Scientist: A lysine in a loop of our target, bacterial archease, faces two aspartates of an antibody Fv.

Target sequence: MYRFLEHTADFKIQVIADSLEDLFKESVLALNEFLNPTLGGKTKEEEITLTSENLELLYIDFLSQILTKVYIEKMIFEAVDIKLDLEKNFLTAKLKGIEFKKITKDIKAVTYHQIKIENINGKYLGEFIIDV

Starting Fv: VH: QVQLQQSDAELVKPGASVKISCKASGYTFTALQSHWVKQKPEQGLEWIGYIDPDDGETKYNEKFKGKATLTADKSSSTAYMQLNSLTSEDSAVYFCKMGGQVYWGQGTTLTVSS VL: DIVMTQSQKFMSTSLGNRVSVTCKASQNVAFYLAWFQQKPGQSPKTLIYSTSHRLSGVPDRFTGSGSGTDFTLTINNVQSEDLAEYFCQQRYSYPLTFGGGTKLEIK

A model of the two together, with the target as the first chain:
Amino acid sequence: MYRFLEHTADFKIQVIADSLEDLFKESVLALNEFLNPTLGGKTKEEEITLTSENLELLYIDFLSQILTKVYIEKMIFEAVDIKLDLEKNFLTAKLKGIEFKKITKDIKAVTYHQIKIENINGKYLGEFIIDV
Amino acid sequence: QVQLQQSDAELVKPGASVKISCKASGYTFTALQSHWVKQKPEQGLEWIGYIDPDDGETKYNEKFKGKATLTADKSSSTAYMQLNSLTSEDSAVYFCKMGGQVYWGQGTTLTVSS
Amino acid sequence: DIVMTQSQKFMSTSLGNRVSVTCKASQNVAFYLAWFQQKPGQSPKTLIYSTSHRLSGVPDRFTGSGSGTDFTLTINNVQSEDLAEYFCQQRYSYPLTFGGGTKLEIK
Repeated sequence: MYRFLEHTADFKIQVIADSLEDLFKESVLALNEFLNPTLGGKTKEEEITLTSENLELLYIDFLSQILTKVYIEKMIFEAVDIKLDLEKNFLTAKLKGIEFKKITKDIKAVTYHQIKIENINGKYLGEFIIDV
Repeated sequence: QVQLQQSDAELVKPGASVKISCKASGYTFTALQSHWVKQKPEQGLEWIGYIDPDDGETKYNEKFKGKATLTADKSSSTAYMQLNSLTSEDSAVYFCKMGGQVYWGQGTTLTVSS
Repeated sequence: DIVMTQSQKFMSTSLGNRVSVTCKASQNVAFYLAWFQQKPGQSPKTLIYSTSHRLSGVPDRFTGSGSGTDFTLTINNVQSEDLAEYFCQQRYSYPLTFGGGTKLEIK
């Protein structure tokens, strides 16, 4: 489950999930919901790997890479499988993509400002800011 | 704590118009499109259209063009759907939903009766 | 418009059983298929998006599968609270369209 919260000139996105893997997947869903694409065209499957200095940086690096792929490839992606190795801060993600005809809203960046991942009562809360 | 609170049930006569409201709380109203869905017991669910409260962009199911008019008020975080020239075919439960997949209002029952 | 067909209007089962609800699209919708649960007197609730991705808070006994035109919602170990109507929806192209629904009854 995710929701959008008030922030000054940008949007803060909060996601609450049952696992870290679901946190990452549902955060991608939130980005896609914001973009509001009109789909159509070819599909593809793809695997990506990432490493970062810590979990919160891994989270933003992942979302930033997804956003970059959206604009470079003109595709919307879903993360269908995520494997996290928290000891190595390492992620493998299986993506499914589809070409889009247009998006009605735009995201310039996923920022590192005020990123947060917390474990609250067995659930994970993630927060990040998108620059629009 | 996302909540979509819809206006109360309506009983109206054929030929009238009605305006159903959907007040959003717990999220930034302008972040996502507000969608509307019609449900009749024997005919299932039909997507009516959406409005983007940020810029006023709308998209309608062709079936509901001329029947439904979608508007939004940023200052009150409220989406509206006006239904015109009501007939018994418009009797249904109407839902608002935020975004495409996650948050639904409680529904507003419309009864058009002579 | 893309027509979504749920050929099973009613299904009846016993607690603990496995049931499969099917949904067929009139044309290729890739993986952009969602499943909703509507309990009596309630609003729909999203269970699964993108064919197989279960939303957080949804029990793992709910799984989705399929691609293209043929999709399945599987409920393992059916519980009494699963008494509901289940709808598919394609989100591939406008107008967004729903299947006709499948009512699950628990004996």

Colleague: That is Lys105. H: and L: mark heavy and light chain residues, numbered sequentially along each chain; unprefixed residues are the target's. All structures and effects on binding here are computed, not measured. Each round is compared with the reference, the best design so far.

Scientist: How would H:D54E, in CDR-H2, change the interaction?

Colleague: It likely wouldn't, so the reference stays. H:Asp54 forms a salt bridge with Lys105, while the longer glutamate only grazes it. That bridge seems dispensable.

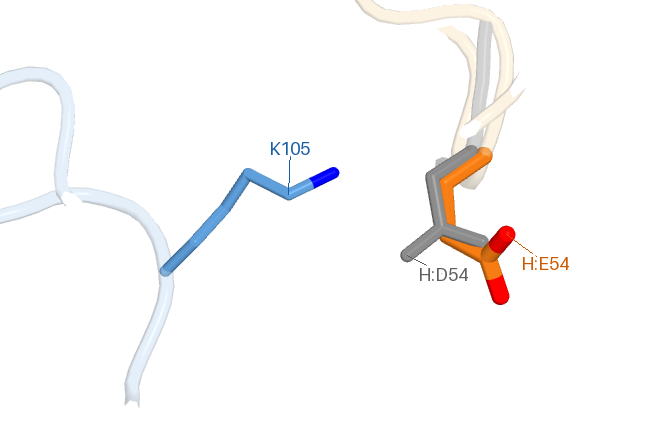
H:D54E near Lys105, with the old side chain gray, the new one orange and target residues blue. These views use one predicted model apiece and draw its polar contacts as dashes; only those that persist from model to model count as bonds in the text.

Scientist: Should I expect H:Y27N, L:Y32F, L:Y49R and L:Y92W together to boost binding?

Colleague: No, a decline is predicted, and they are dropped. Position H:27 has no steady contact either way, and L:Phe32 keeps Leu39 and Ile98. Charged L:Arg49 largely gives up the tyrosine's packing against helix residue Leu29, while L:Trp92 trades Leu39 for Gly40. Lost hydrophobic contact may matter, but no swap is isolated.

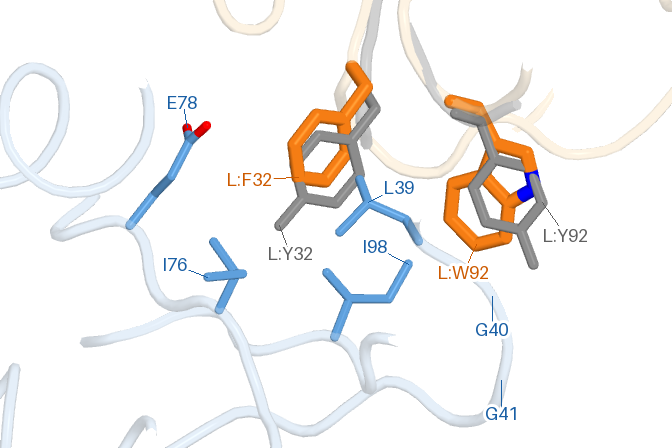
L:Y32F and L:Y92W with Leu39, Gly40 and Ile98.

Scientist: How does H:Q33N, in CDR-H1, affect the thermodynamic favourability of binding?

Colleague: It is predicted to go down, so H:Gln33 stays. Glutamine rests against Asn36, and asparagine, one carbon shorter, hardly reaches it. Salt bridges also shift elsewhere, but reach is a plausible cause.

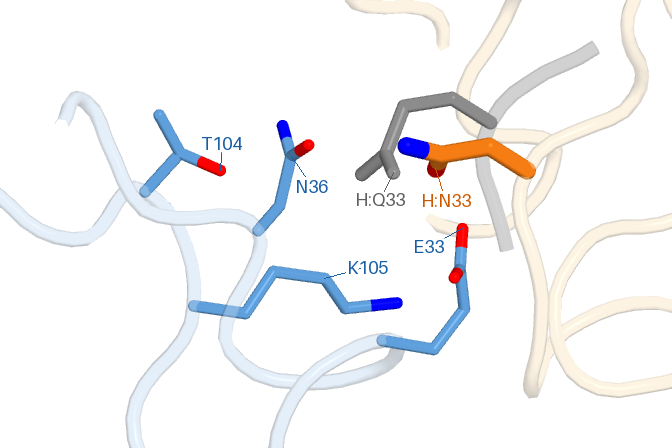
H:Q33N with Glu33 and Asn36.

Scientist: Hypothetically, would H:T28I, H:G99D, H:Y103L and L:Y49W make this binder worse or better?

Colleague: Much worse, by prediction, so none is kept. In the reference, H:Thr28 touches Phe11, L:Tyr49 touches Leu29, H:Gly99 skims Glu33 and H:Tyr103 has no steady partner. An aspartate near Glu33 could be repelled, but the variant has no reliable modelled placement, so contacts can't explain the result.

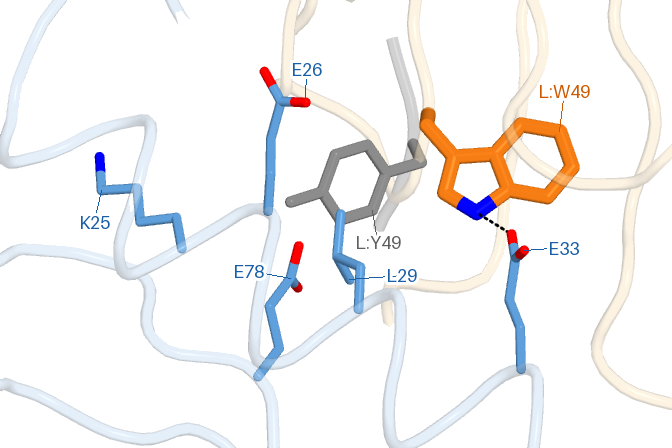
L:Y49W with Lys25, Glu26 and Leu29.

Scientist: How would H:D52Q change the interaction?

Colleague: Little change is predicted, and H:Asp52 remains. Its salt bridge with Lys105 gives way to packing against that lysine and a hydrogen bond to Thr104. A neutral polar group apparently compensates.

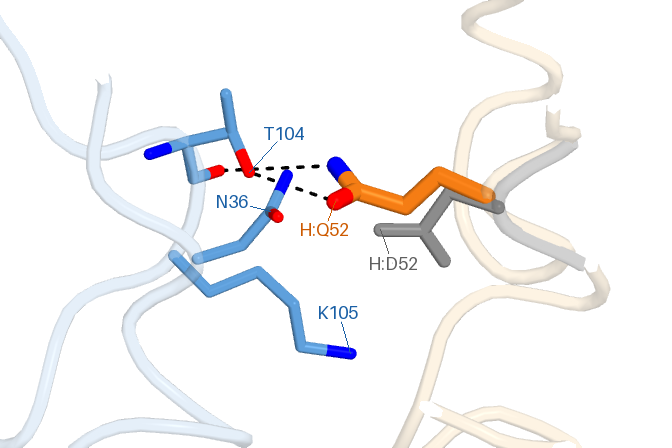
H:D52Q with Thr104 and Lys105.

Scientist: Should I expect a boost from L:A30L, L:F31R, L:Y32I and L:S56R?

Colleague: No, expect a steep decline; the set is discarded. L:Leu30 packs more closely on Thr43 and Ile98, but L:Ile32 loses Ile98. L:Arg31 replaces aromatic packing with a salt bridge to Glu78, yet sits near the like-charged Lys96. L:Arg56 touches Ile16 and forfeits serine's hydrogen bonds to Asp18 and Glu26, and neighbouring L:Gly57 loses Asp18 too. Any of these losses could contribute.

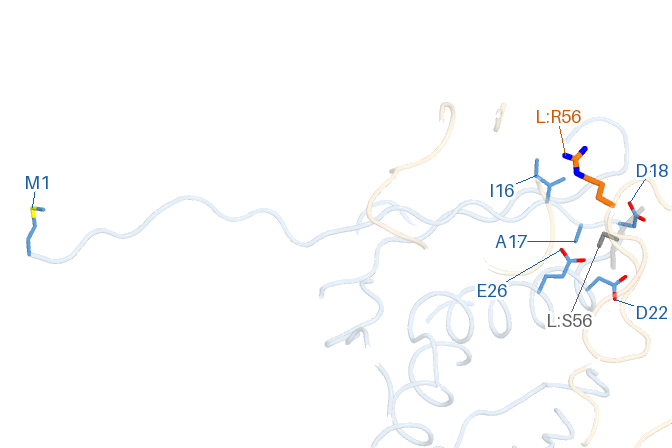
L:S56R with Ile16, Asp18 and Glu26.

Scientist: What does L:F31W alone do to the favourability of binding?

Colleague: It rises in the prediction, giving a new reference. In CDR-L1, phenylalanine lies on Glu78, Lys96 and Gly97. Tryptophan leaves Glu78, keeps the other two and adds Thr43 and Ile98. Its broader ring probably covers these strands better. Elsewhere, L:His53 gains a hydrogen bond to Glu26 and H:Asp54 loses its bridge.

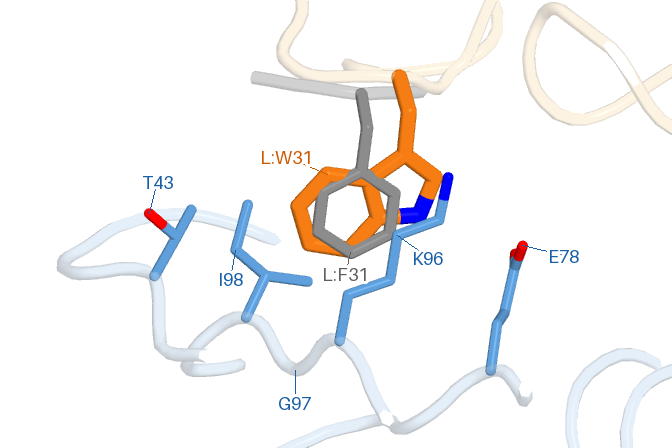
L:F31W with Thr43, Lys96, Gly97 and Ile98.

Scientist: Would H:G100Y, in CDR-H3, make binding worse or better?

Colleague: Neither, as modelled, so it isn't adopted. Glycine's backbone hydrogen-bonds to Glu33; tyrosine loses that bond and only brushes the residue. The ring seems tolerated without finding a useful partner.

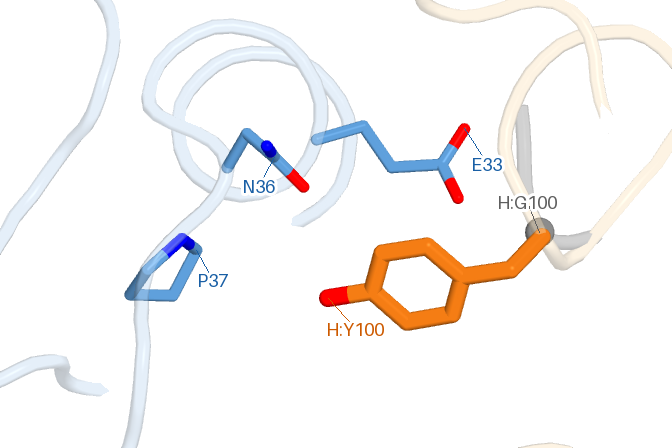
H:G100Y with Glu33 and Asn36.

Scientist: How would H:Q101F, next door, change the interaction?

Colleague: It is predicted to strengthen it, and joins the reference. The glutamine now scarcely meets Glu33, whereas phenylalanine packs against both Leu29 and Glu33. A ring plausibly suits the leucine and the glutamate's carbon stem. The H:Asp54 bridge also returns, though L:His53 loses Lys25 and Glu26.

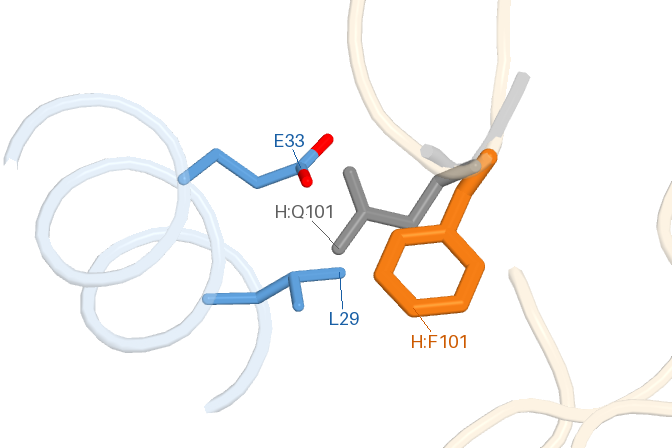
H:Q101F with Leu29 and Glu33.

Scientist: Should I expect L:Y92K, in CDR-L3, to boost binding?

Colleague: No, expect no real change; L:Tyr92 stays. Lysine preserves the packing on Leu39 and Ile98, presumably through its long carbon chain. Its added hydrogen bond to the Gly40 backbone brings no evident benefit.

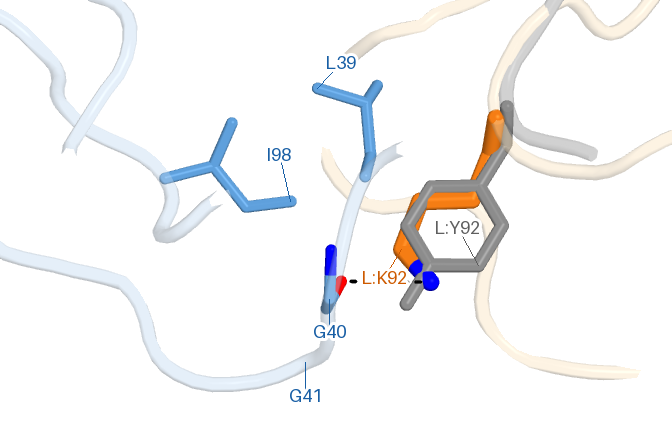
L:Y92K with Leu39, Gly40 and Ile98.

Scientist: How is favourability affected by H:T28A, H:G100Y, L:S52T and L:H53N together?

Colleague: It is computed to go up, and all are carried forward. H:Thr28 touches only Phe11, but alanine also nestles against Phe4, Leu5 and Glu6, with a backbone-to-backbone hydrogen bond to Phe4. Nearby, H:Gly26 and H:Tyr27 engage Arg3. A smaller side chain may let CDR-H1 approach this strand.

H:Tyr100 now keeps the backbone bond to Glu33, packs against it and hydrogen-bonds to Asn36. L:Asn53 exchanges histidine's Val80 contact for a hydrogen bond to the Ala79 backbone, while position L:52 still has no steady contact. No single swap can take the credit, and H:G100Y was neutral alone.

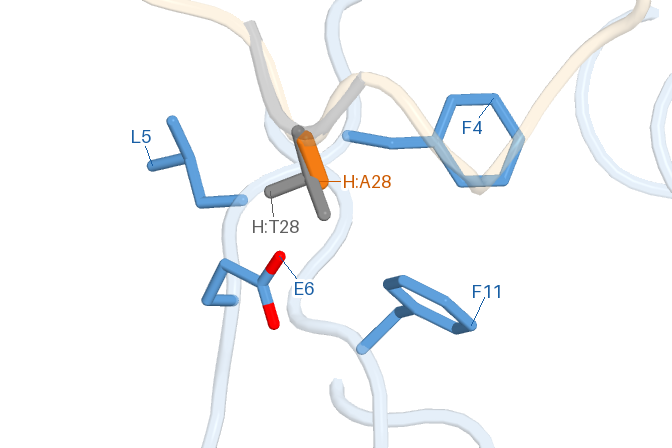
H:T28A with Phe4, Leu5, Glu6 and Phe11.

Scientist: Would H:Y27W make binding worse or better?

Colleague: Neither, the prediction says, so H:Tyr27 remains. Both rings lie against Arg3 and Phe4, and the larger one finds no additional partner.

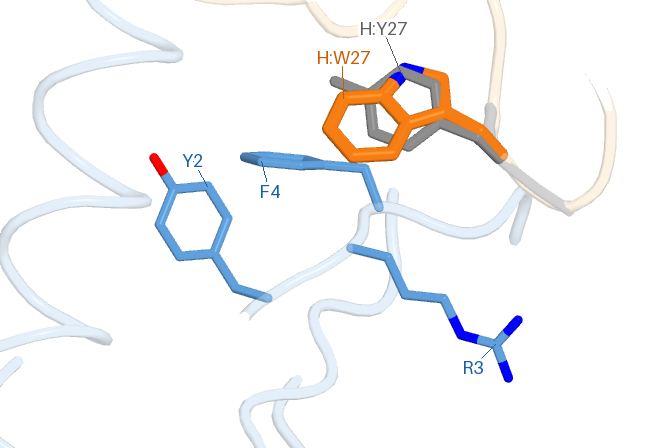
H:Y27W with Arg3 and Phe4.

Scientist: How would H:A28L, H:D52E, H:D54K and L:Y92F change the interaction?

Colleague: They are predicted to weaken it greatly, and are set aside. H:Leu28 retains only Phe11, losing the backbone bond to Phe4, and its neighbours release Arg3. H:Lys54 replaces a salt bridge with a like charge that hardly touches Lys105. H:Glu52 keeps its bridge and adds hydrogen bonds to Asn36 and Thr104; L:Phe92 keeps Ile98. Bulk at H:28 is a plausible culprit, though it isn't isolated.

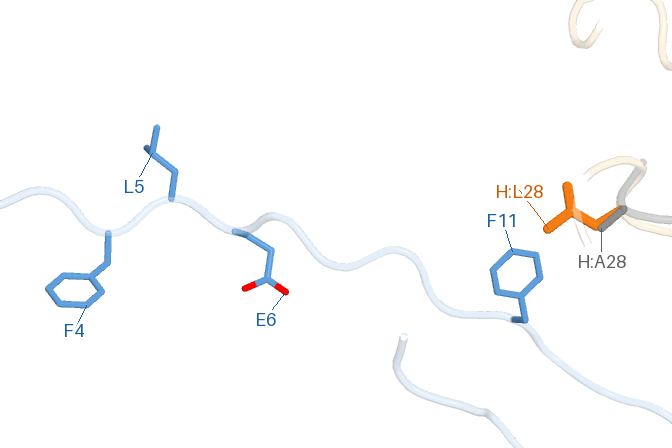
H:A28L with Phe4, Leu5, Glu6 and Phe11.

Scientist: Should I expect a boost from L:Y32L?

Colleague: No, expect about the same, so the reference holds. Leucine covers Leu39 and Ile98 as tyrosine does, suggesting that this hydrophobic patch doesn't require a ring.

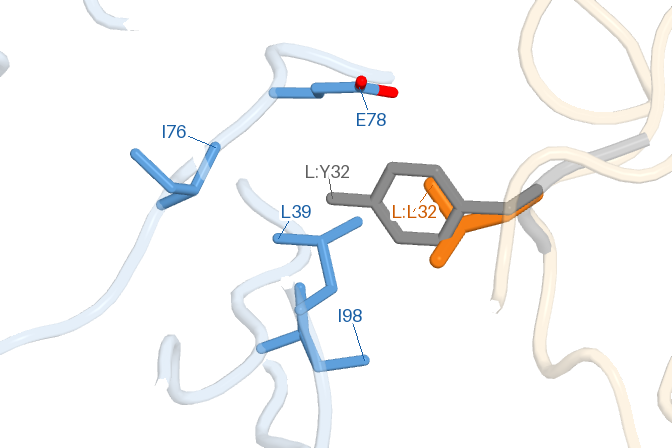
L:Y32L with Leu39 and Ile98.

Scientist: How does H:D52W affect favourability?

Colleague: It falls in the prediction, and H:Asp52 stays. Tryptophan trades the salt bridge for packing on Asn36, Thr104 and Lys105. H:Asp55 picks up a bridge, but H:Thr30 loses its backbone bond to Lys105, H:Gln33 loses Asn36 and H:Phe101 loses Glu33. Since glutamine was tolerated, bulk seems a likelier problem than lost charge.

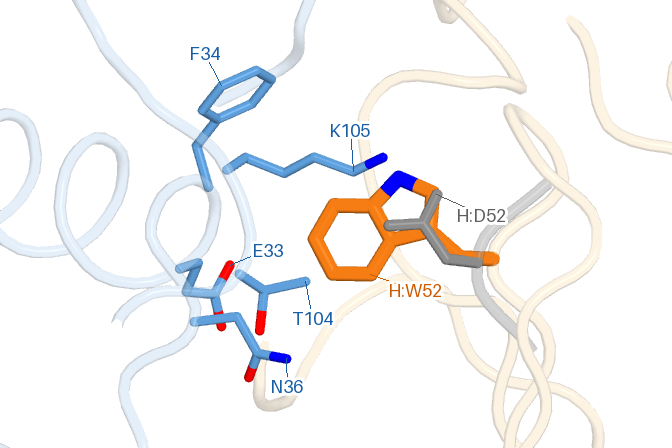
H:D52W with Asn36, Thr104 and Lys105.

Scientist: Which design comes out best?

Colleague: The one carrying H:T28A, H:G100Y, H:Q101F, L:F31W, L:S52T and L:H53N. It is predicted to bind far better than the start, with a confidently modelled interface.

Final Fv: VH: QVQLQQSDAELVKPGASVKISCKASGYAFTALQSHWVKQKPEQGLEWIGYIDPDDGETKYNEKFKGKATLTADKSSSTAYMQLNSLTSEDSAVYFCKMGYFVYWGQGTTLTVSS VL: DIVMTQSQKFMSTSLGNRVSVTCKASQNVAWYLAWFQQKPGQSPKTLIYSTTNRLSGVPDRFTGSGSGTDFTLTINNVQSEDLAEYFCQQRYSYPLTFGGGTKLEIK

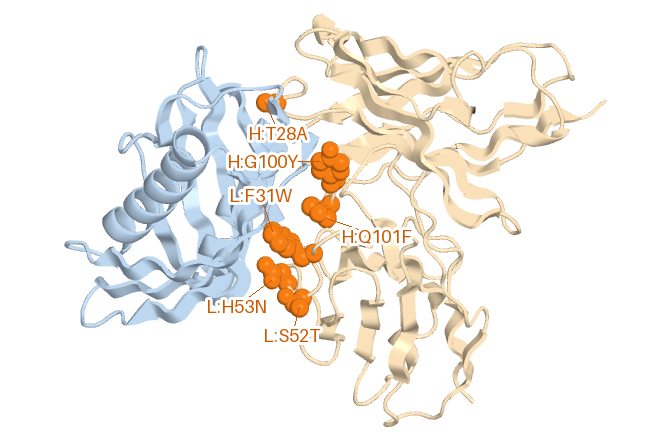
The whole final complex, with the target pale blue, the binder pale orange and side chains that differ from the start as orange spheres.

Scientist: So what does this target want from a binder?

Colleague: The predictions most clearly favour tryptophan at L:31, over Thr43 and Lys96 through Ile98, and phenylalanine at H:101, against Leu29 and Glu33. Position H:33 needs glutamine's reach to Asn36, and H:52 suits a modest polar or acidic side chain near Lys105. Around Ile98, L:32 accepts leucine and L:92 lysine, each preserving the packing.

Less certainly, because the evidence comes from grouped swaps, they favour alanine at H:28 beside the Phe4 strand, tyrosine at L:49 on Leu29, and serine at L:56 bonding to Asp18 and Glu26. Avoid shortening H:33 or crowding H:52, and be wary of bulk at H:28 and arginine at L:31, L:49 or L:56.